# Fitting an antibody to a strand and helix of a TusA family sulfurtransferase

The site on this Pseudomonadota sulfurtransferase, a TusA family protein, posed a mixed chemical problem. A strand offered backbone groups for hydrogen bonding, a helix exposed nonpolar side chains, and charged residues bordered both.

Target sequence: MARTERAAQTLDMKGMNCPMPLIWARNMMEIMEPGESIEVLATDPGTIRDFKVYAKSAGHELVNWSETRGLITILLKKGAA

Starting antibody Fv: VH: QVQLVQSGAEVKKPGSSVKVSCKASGGKISNLVLSWVRQAPGQGLEWMGWIFPILGTTNYAQKFQGRVIITADESSNTAYMELNSLKSEDTAVYYCAKNEKGFRISPGGTSGGPFGIWGQGTMVTVSS VL: DIVLTQTPLSLPVSLGDQASISCRSSQSLLDSNGNNYLHWYLQKPGQSPKLLIYKASNRYSGVPDRFSGSGSGTDFTLKISRVEAEDLGVYFCSQSLYTAPPTFGAGTKLELK

Backbone model:
Amino acid sequence: MARTERAAQTLDMKGMNCPMPLIWARNMMEIMEPGESIEVLATDPGTIRDFKVYAKSAGHELVNWSETRGLITILLKKGAA
Amino acid sequence: QVQLVQSGAEVKKPGSSVKVSCKASGGKISNLVLSWVRQAPGQGLEWMGWIFPILGTTNYAQKFQGRVIITADESSNTAYMELNSLKSEDTAVYYCAKNEKGFRISPGGTSGGPFGIWGQGTMVTVSS
Amino acid sequence: DIVLTQTPLSLPVSLGDQASISCRSSQSLLDSNGNNYLHWYLQKPGQSPKLLIYKASNRYSGVPDRFSGSGSGTDFTLKISRVEAEDLGVYFCSQSLYTAPPTFGAGTKLELK
């Protein structure tokens, strides 16, 4: 298992349909400090697009993402407020 | 720093209910993951459930499912644990405790954090 | 549920002794990220538990460096290099693996001989 950056918390949203992974991540971002990261685990293919749009519109950084054997892993970093 | 202050000791009869409060200061209750843990006299610790108000989720230990209700009131910055249908074996000290960040959270799942901040405890005695 | 078995249940010591407490889990507490979800608490008489060690080996804020934790998977150890009077009490291990409800060991009472 490769780990280049570590998240403050992991949201395990496997089995949840869009937009649930995004809704939960957005709510967590509200209580996180700038520069903290959250890892999101998901299985709905639409999740990556949702997070790309959200990060851009909210000023957060989509640090990286991957999709392997149906598992989506997203590392999202809270931007400066 | 976050501090947790609980309501005072209670003496209850079997079959009744108890509602213990846990008031937070130094932080908003809605931003916390709070657990309730109890300890019978001379016994170990037993997790009862948790609430994460910002995500709108609760989770209860199977043993207490149907008897325990955990809520949070943002306006008073207070969480509550209500235990119904009390029995003598429910005699215990009840603690609220804040889970630490940096752990896995899922819908309907348990928090993966240790308990870094504890309330002072509330003794509940159930006797006839 | 994940069962945690502590040994010994009672540990008589003299002040200045080294102490060692074991916790064994019925299931591995190691997750895919390399974290061990095993924690240690001290409960002094009449007090709430206090967190000492989290994720097997990390000291919580304010905890003296005479406390150390080690182990991985199913076998974990808490060590106190030189026992002081304020260290007396009951030590609990606890697991918080996200796939199961949190559970606690039965406790180890550290007491004077």

All structures were computed, and every effect on binding was predicted rather than measured. Numbering is sequential along each chain, and all replacements were in the heavy chain.

Initially, heavy-chain CDR-H3 paired with the backbone of target A8, T10 and D12, while CDR-H1 and CDR-H2 lay against the helix. Each mutant was built on and compared with the reference, the best design up to that point.

## S30R, F103Y, I105L and T110I

Against the starting design, S30R, F103Y, I105L and T110I together likely won on predicted binding. In CDR-H1, arginine formed a salt bridge with target E30, where serine had made no lasting contact. In CDR-H3, backbone pairing persisted while tyrosine added a backbone hydrogen bond to target Q9 and packing against Q9 and M28. Leucine reached target W24 as well as L11; heavy-chain position 110 stayed uninvolved. No single replacement could be credited, and all four entered the reference.

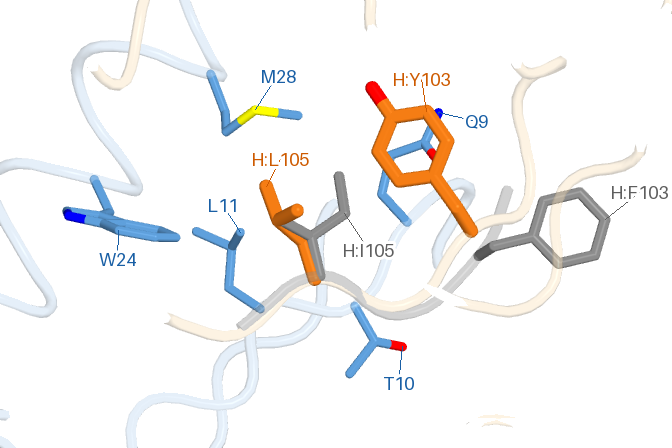
Heavy-chain I105L and F103Y near target Q9, T10, L11, W24 and M28, with old side chains gray, new ones orange and target residues blue. Only one of the repeated predictions is pictured each time, with dashes for its possible hydrogen bonds; a bond that most other predictions lack is treated as absent in the text.

## F52H and S106L

The F52H and S106L mutant showed a large loss in predicted affinity. The CDR-H2 phenylalanine had rested on the helix, and the CDR-H3 serine against target D12. No reliable pose emerged, so added polarity at the helix and crowding at the strand remained guesses.

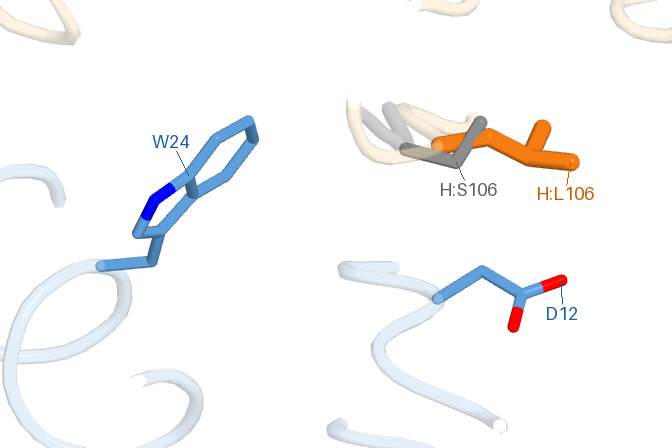
Heavy-chain S106L near target D12 and W24.

## N31P, T57L, Y103H and R104I

Modeled together, N31P, T57L, Y103H and R104I appeared to impair binding. Proline and leucine preserved contacts with target I31 and W24, respectively. Histidine, however, only grazed the strand, and isoleucine could not replace arginine's salt bridge to target D12, suggesting that the cost lay in CDR-H3.

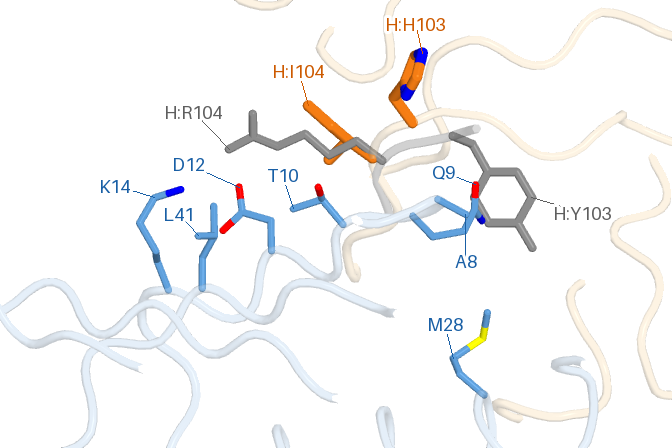
Heavy-chain Y103H and R104I beside target A8, Q9, T10 and D12.

## Y103Q and S106G

In predicted binding, Y103Q with S106G left the antibody about on par with the reference. Glutamine kept the backbone pairing with target T10 but lost Q9 and M28. Glycine scarcely met target D12, against which heavy-chain R104 now packed. Tyrosine's extra contacts seemed dispensable in this combination. Neither replacement was retained.

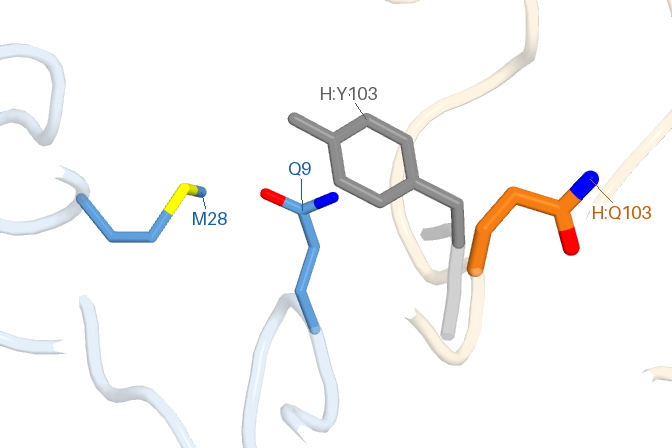
Heavy-chain Y103Q near target Q9 and M28.

## L55F and G113I

The antibody with L55F and G113I was a stronger predicted hit than the reference. In CDR-H2, leucine had touched only target W24, whereas phenylalanine spanned W24, N27 and M28, although heavy-chain F52 lost its contact with that methionine. Heavy-chain position 113 made no steady contact either way, so the broader ring was the plausible, unisolated cause. Both replacements were kept.

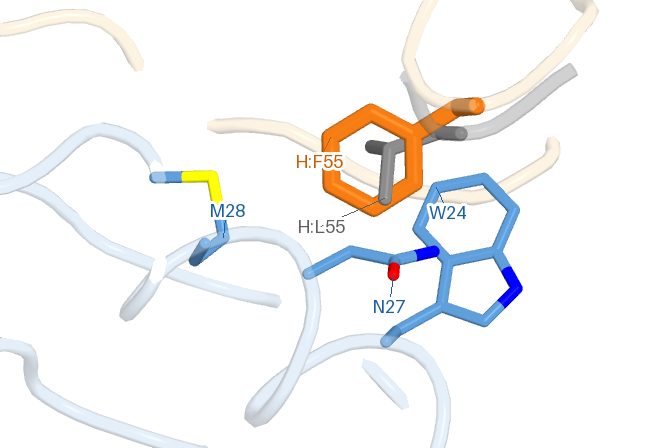
Heavy-chain L55F with target W24, N27 and M28.

## F52Y, I54V, K101L and P107A

The mutant carrying F52Y, I54V, K101L and P107A was predicted to engage the target far less strongly than the reference. It altered CDR-H2 residues facing the helix, removed a lysine paired with target E36, and replaced a proline nestled against target M13, M16 and W24. Without a dependable pose, blame could not be assigned.

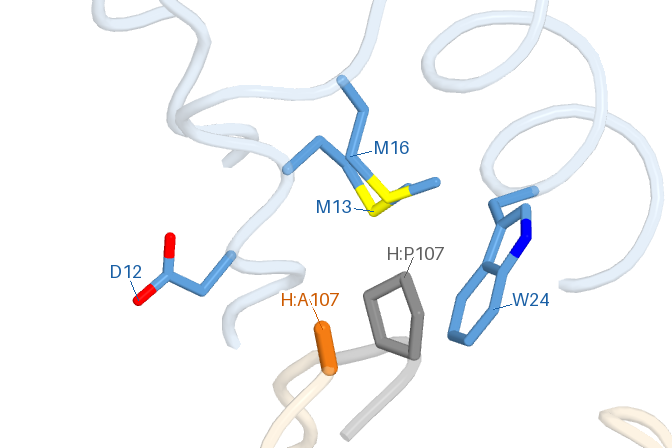
Heavy-chain P107A near target M13, M16 and W24.

## T57M and N99T

Against the reference, T57M with N99T likely won on computed binding. The CDR-H2 threonine had no stable contact by this stage; methionine reached target W24, and its long, flexible, nonpolar side chain plausibly suited the indole ring. Heavy-chain position 99 stayed off the interface, though an indirect contribution remained possible. Both were carried forward.

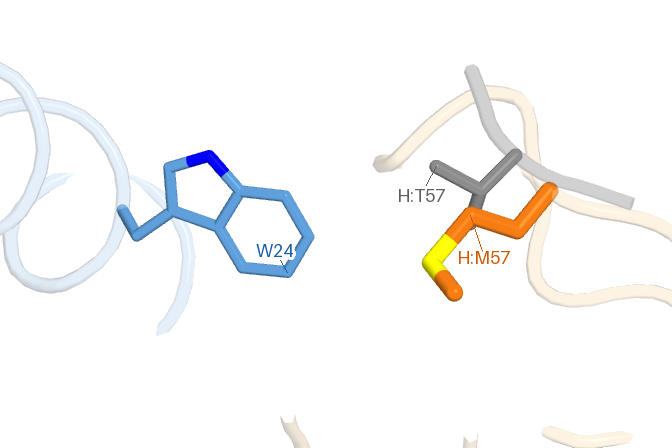
Heavy-chain T57M beside target W24.

## F52Y, F55H, L105A and S106G

Combining F52Y, F55H, L105A and S106G brought a large loss in predicted affinity. Alanine kept its backbone bonds but lost packing against target L11 and W24. Tyrosine left target I31, histidine left target N27, and glycine only brushed the surface. Contacts with target Q9 also fell away. New ones, from heavy-chain I54 to target N27 and light-chain Y98 to target D12, apparently did not compensate.

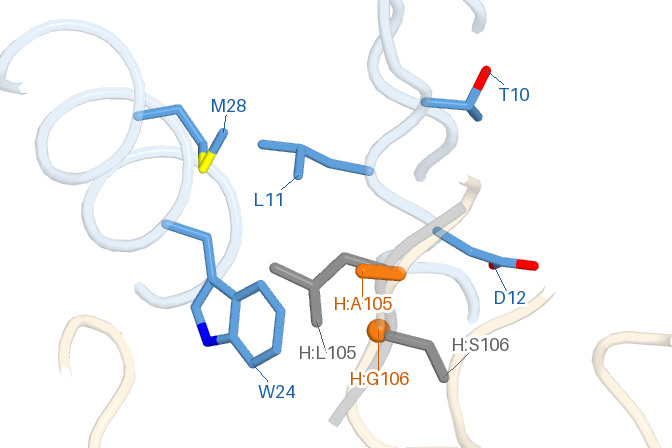
Heavy-chain L105A and S106G with target T10, L11, D12 and W24.

## F52L and Y103F

In the model, F52L with Y103F appeared to impair binding severely. Leucine lost target I31. Phenylalanine kept target T10 but traded Q9 for M28, and neighboring heavy-chain K101 and G102 lost contacts around target A8 and Q9. Either replacement could have contributed.

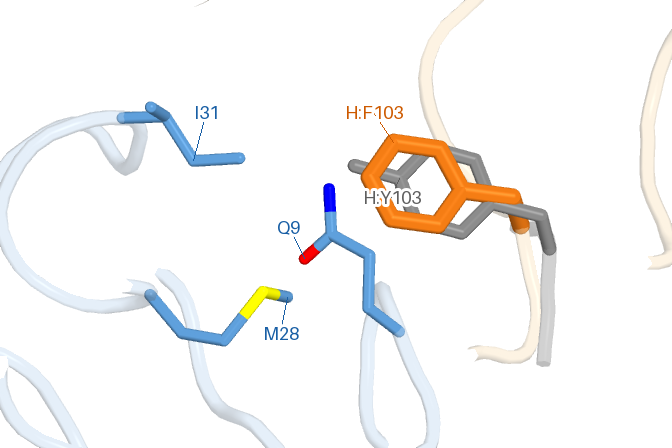
Heavy-chain Y103F near target Q9, M28 and I31.

## N31K and V33I

For expected binding, N31K and V33I put the mutant roughly level with the reference. In CDR-H1, lysine leaned on target I31 as asparagine had, while isoleucine, like valine, found no steady partner. Heavy-chain Y103 regained target M28 without evident benefit, and the reference stood.

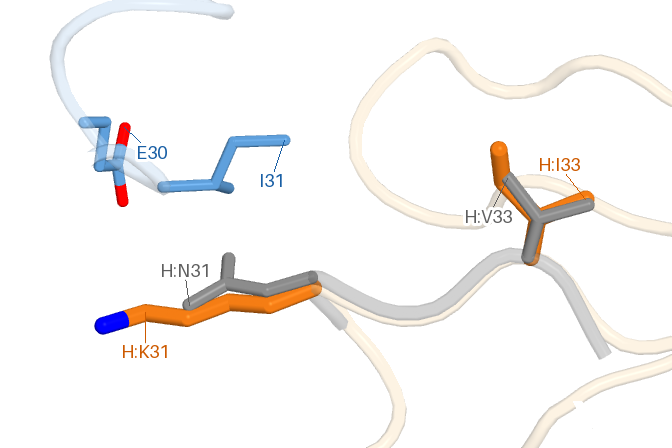
Heavy-chain N31K and V33I near target E30 and I31.

## R104S and P107M

With R104S and P107M, the antibody was a far weaker predicted hit. Serine gave up the salt bridge to target D12 and hardly reached T10. Methionine retained target M16 and W24 but lost M13. Contacts with target A8 and Q9 also slipped, perhaps because the loop shifted without proline's rigidity.

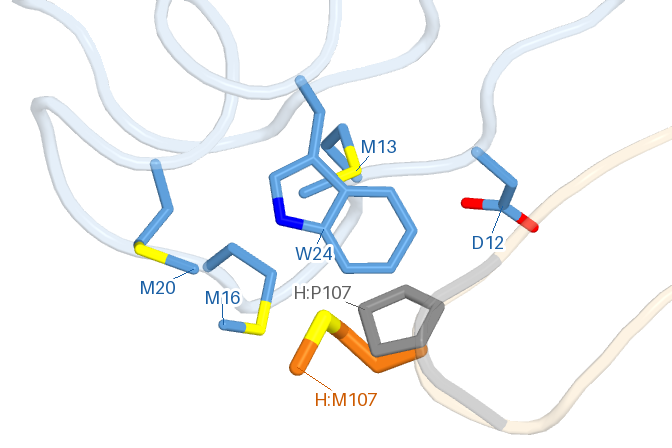
Heavy-chain P107M among target M13, M16, M20 and W24.

## Y103V and R104Y

The Y103V and R104Y mutant engaged the target far less strongly than the reference in the prediction. Valine held the backbone of target T10 but lost Q9, and heavy-chain G102 released target A8. The new tyrosine hydrogen-bonded to target D12, possibly a poor substitute for a charge pair.

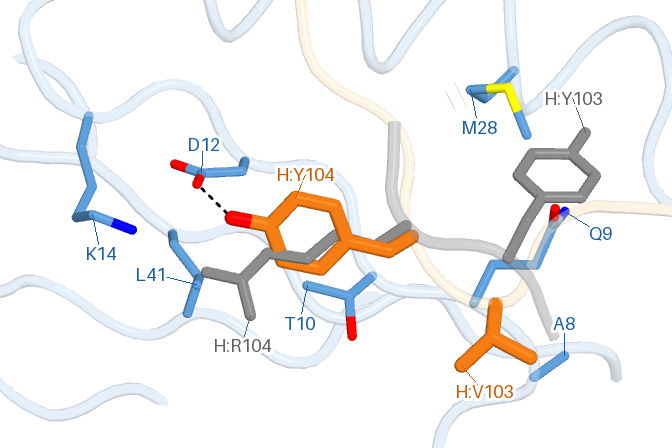
Heavy-chain R104Y and Y103V beside target Q9, T10, D12 and K14.

## R30K, F55M, R104T and S106D

Against the reference, R30K, F55M, R104T and S106D likely lost heavily on predicted binding. The salt bridges to target E30 and D12 disappeared, the former despite lysine's positive charge. Aspartate also placed a negative charge beside target D12, presumably a repulsion. Methionine preserved phenylalanine's helix contacts, making electrostatics the likelier explanation.

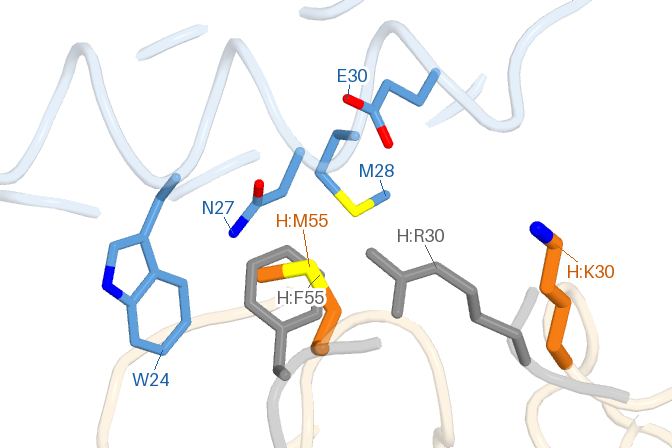
Heavy-chain F55M and R30K with target W24, N27, M28 and E30.

## R30H, F55M, K101N and S106H

The combination of R30H, F55M, K101N and S106H showed a large drop in computed affinity. Salt bridges to target E30 and E36 were lost, although asparagine hydrogen-bonded to target Q9. Heavy-chain M55 and H106 kept their predecessors' partners, which again pointed toward the missing charge pairs.

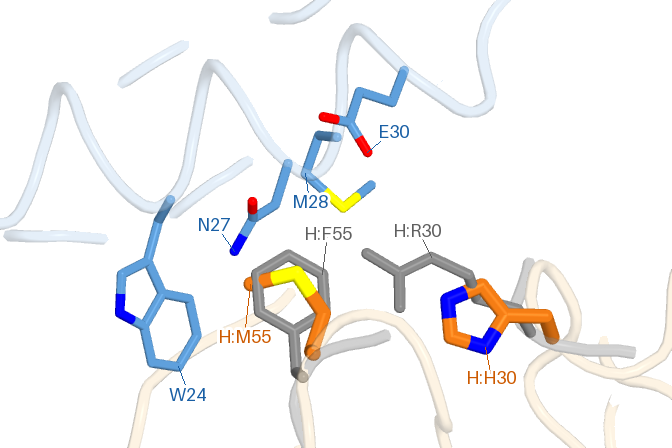
Heavy-chain F55M and R30H with target W24, N27, M28 and E30.

## N31D and Y103K

Modeling N31D with Y103K suggested greatly impaired binding. Aspartate lost target I31, perhaps repelled by the adjacent target E30. Lysine kept only the backbone pairing with target T10, while heavy-chain K101 and G102 lost their bonds to target E36 and A8, respectively.

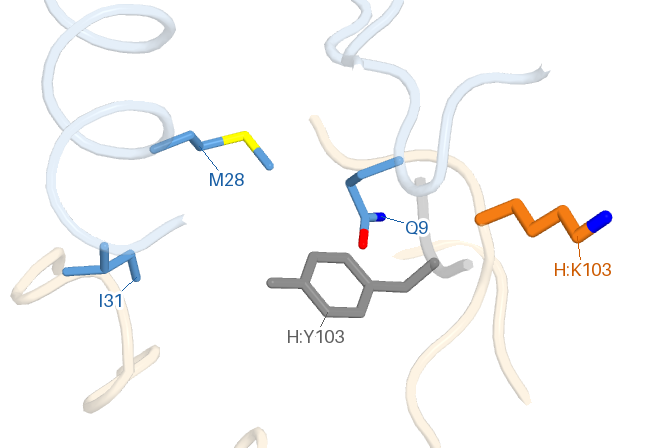
Heavy-chain Y103K near target Q9, M28 and I31.

## F52G and F55I

In predicted binding, F52G and F55I made the antibody far inferior to the reference. With both rings gone, neither CDR-H2 position held the helix. The disturbance seemed to spread to the strand, where heavy-chain Y103 lost its hydrogen bond to target Q9 and heavy-chain L105 its packing against target L11.

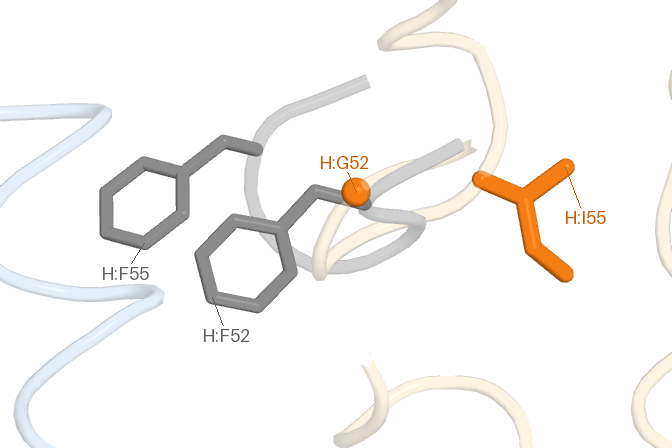
Heavy-chain F55I and F52G, with the old binder laid onto the new pose and no target residue near enough to draw.

## The final design and what the target favored

The best design carried heavy-chain S30R, L55F, T57M, N99T, F103Y, I105L, T110I and G113I. It was predicted to bind far better than the start, with a confidently modeled interface.

Final sequence: VH: QVQLVQSGAEVKKPGSSVKVSCKASGGKIRNLVLSWVRQAPGQGLEWMGWIFPIFGMTNYAQKFQGRVIITADESSNTAYMELNSLKSEDTAVYYCAKTEKGYRLSPGGISGIPFGIWGQGTMVTVSS VL: DIVLTQTPLSLPVSLGDQASISCRSSQSLLDSNGNNYLHWYLQKPGQSPKLLIYKASNRYSGVPDRFSGSGSGTDFTLKISRVEAEDLGVYFCSQSLYTAPPTFGAGTKLELK

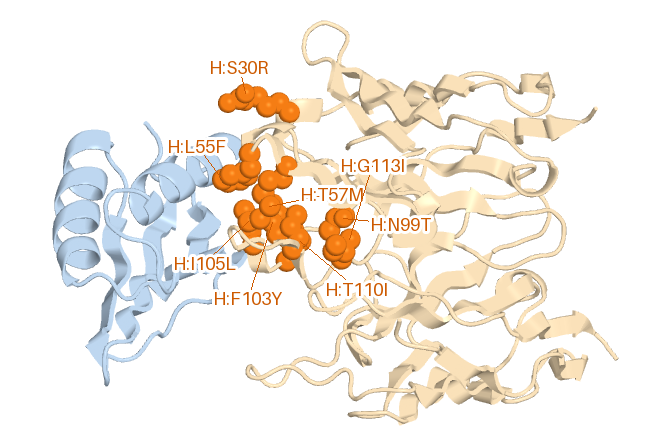
The final complex, with the target pale blue, the antibody pale orange and side chains that differ from the start as orange spheres.

Along the strand, the predictions favored backbone pairing through heavy-chain G102, Y103 and L105, with leucine's bulk against target L11 and W24, and heavy-chain P107 against target M13, M16 and W24. On the helix, they favored broad nonpolar side chains: heavy-chain F52, I54, F55 and M57. Around these, they preferred positive partners for target E30, E36 and D12, supplied by heavy-chain R30, K101 and R104, respectively.

The predictions disfavored mutants that replaced heavy-chain F52 or P107, shrank the nonpolar contacts, removed those salt bridges or put acids near the target's acids. Because replacements always came in groups, each single-position preference remained an inference.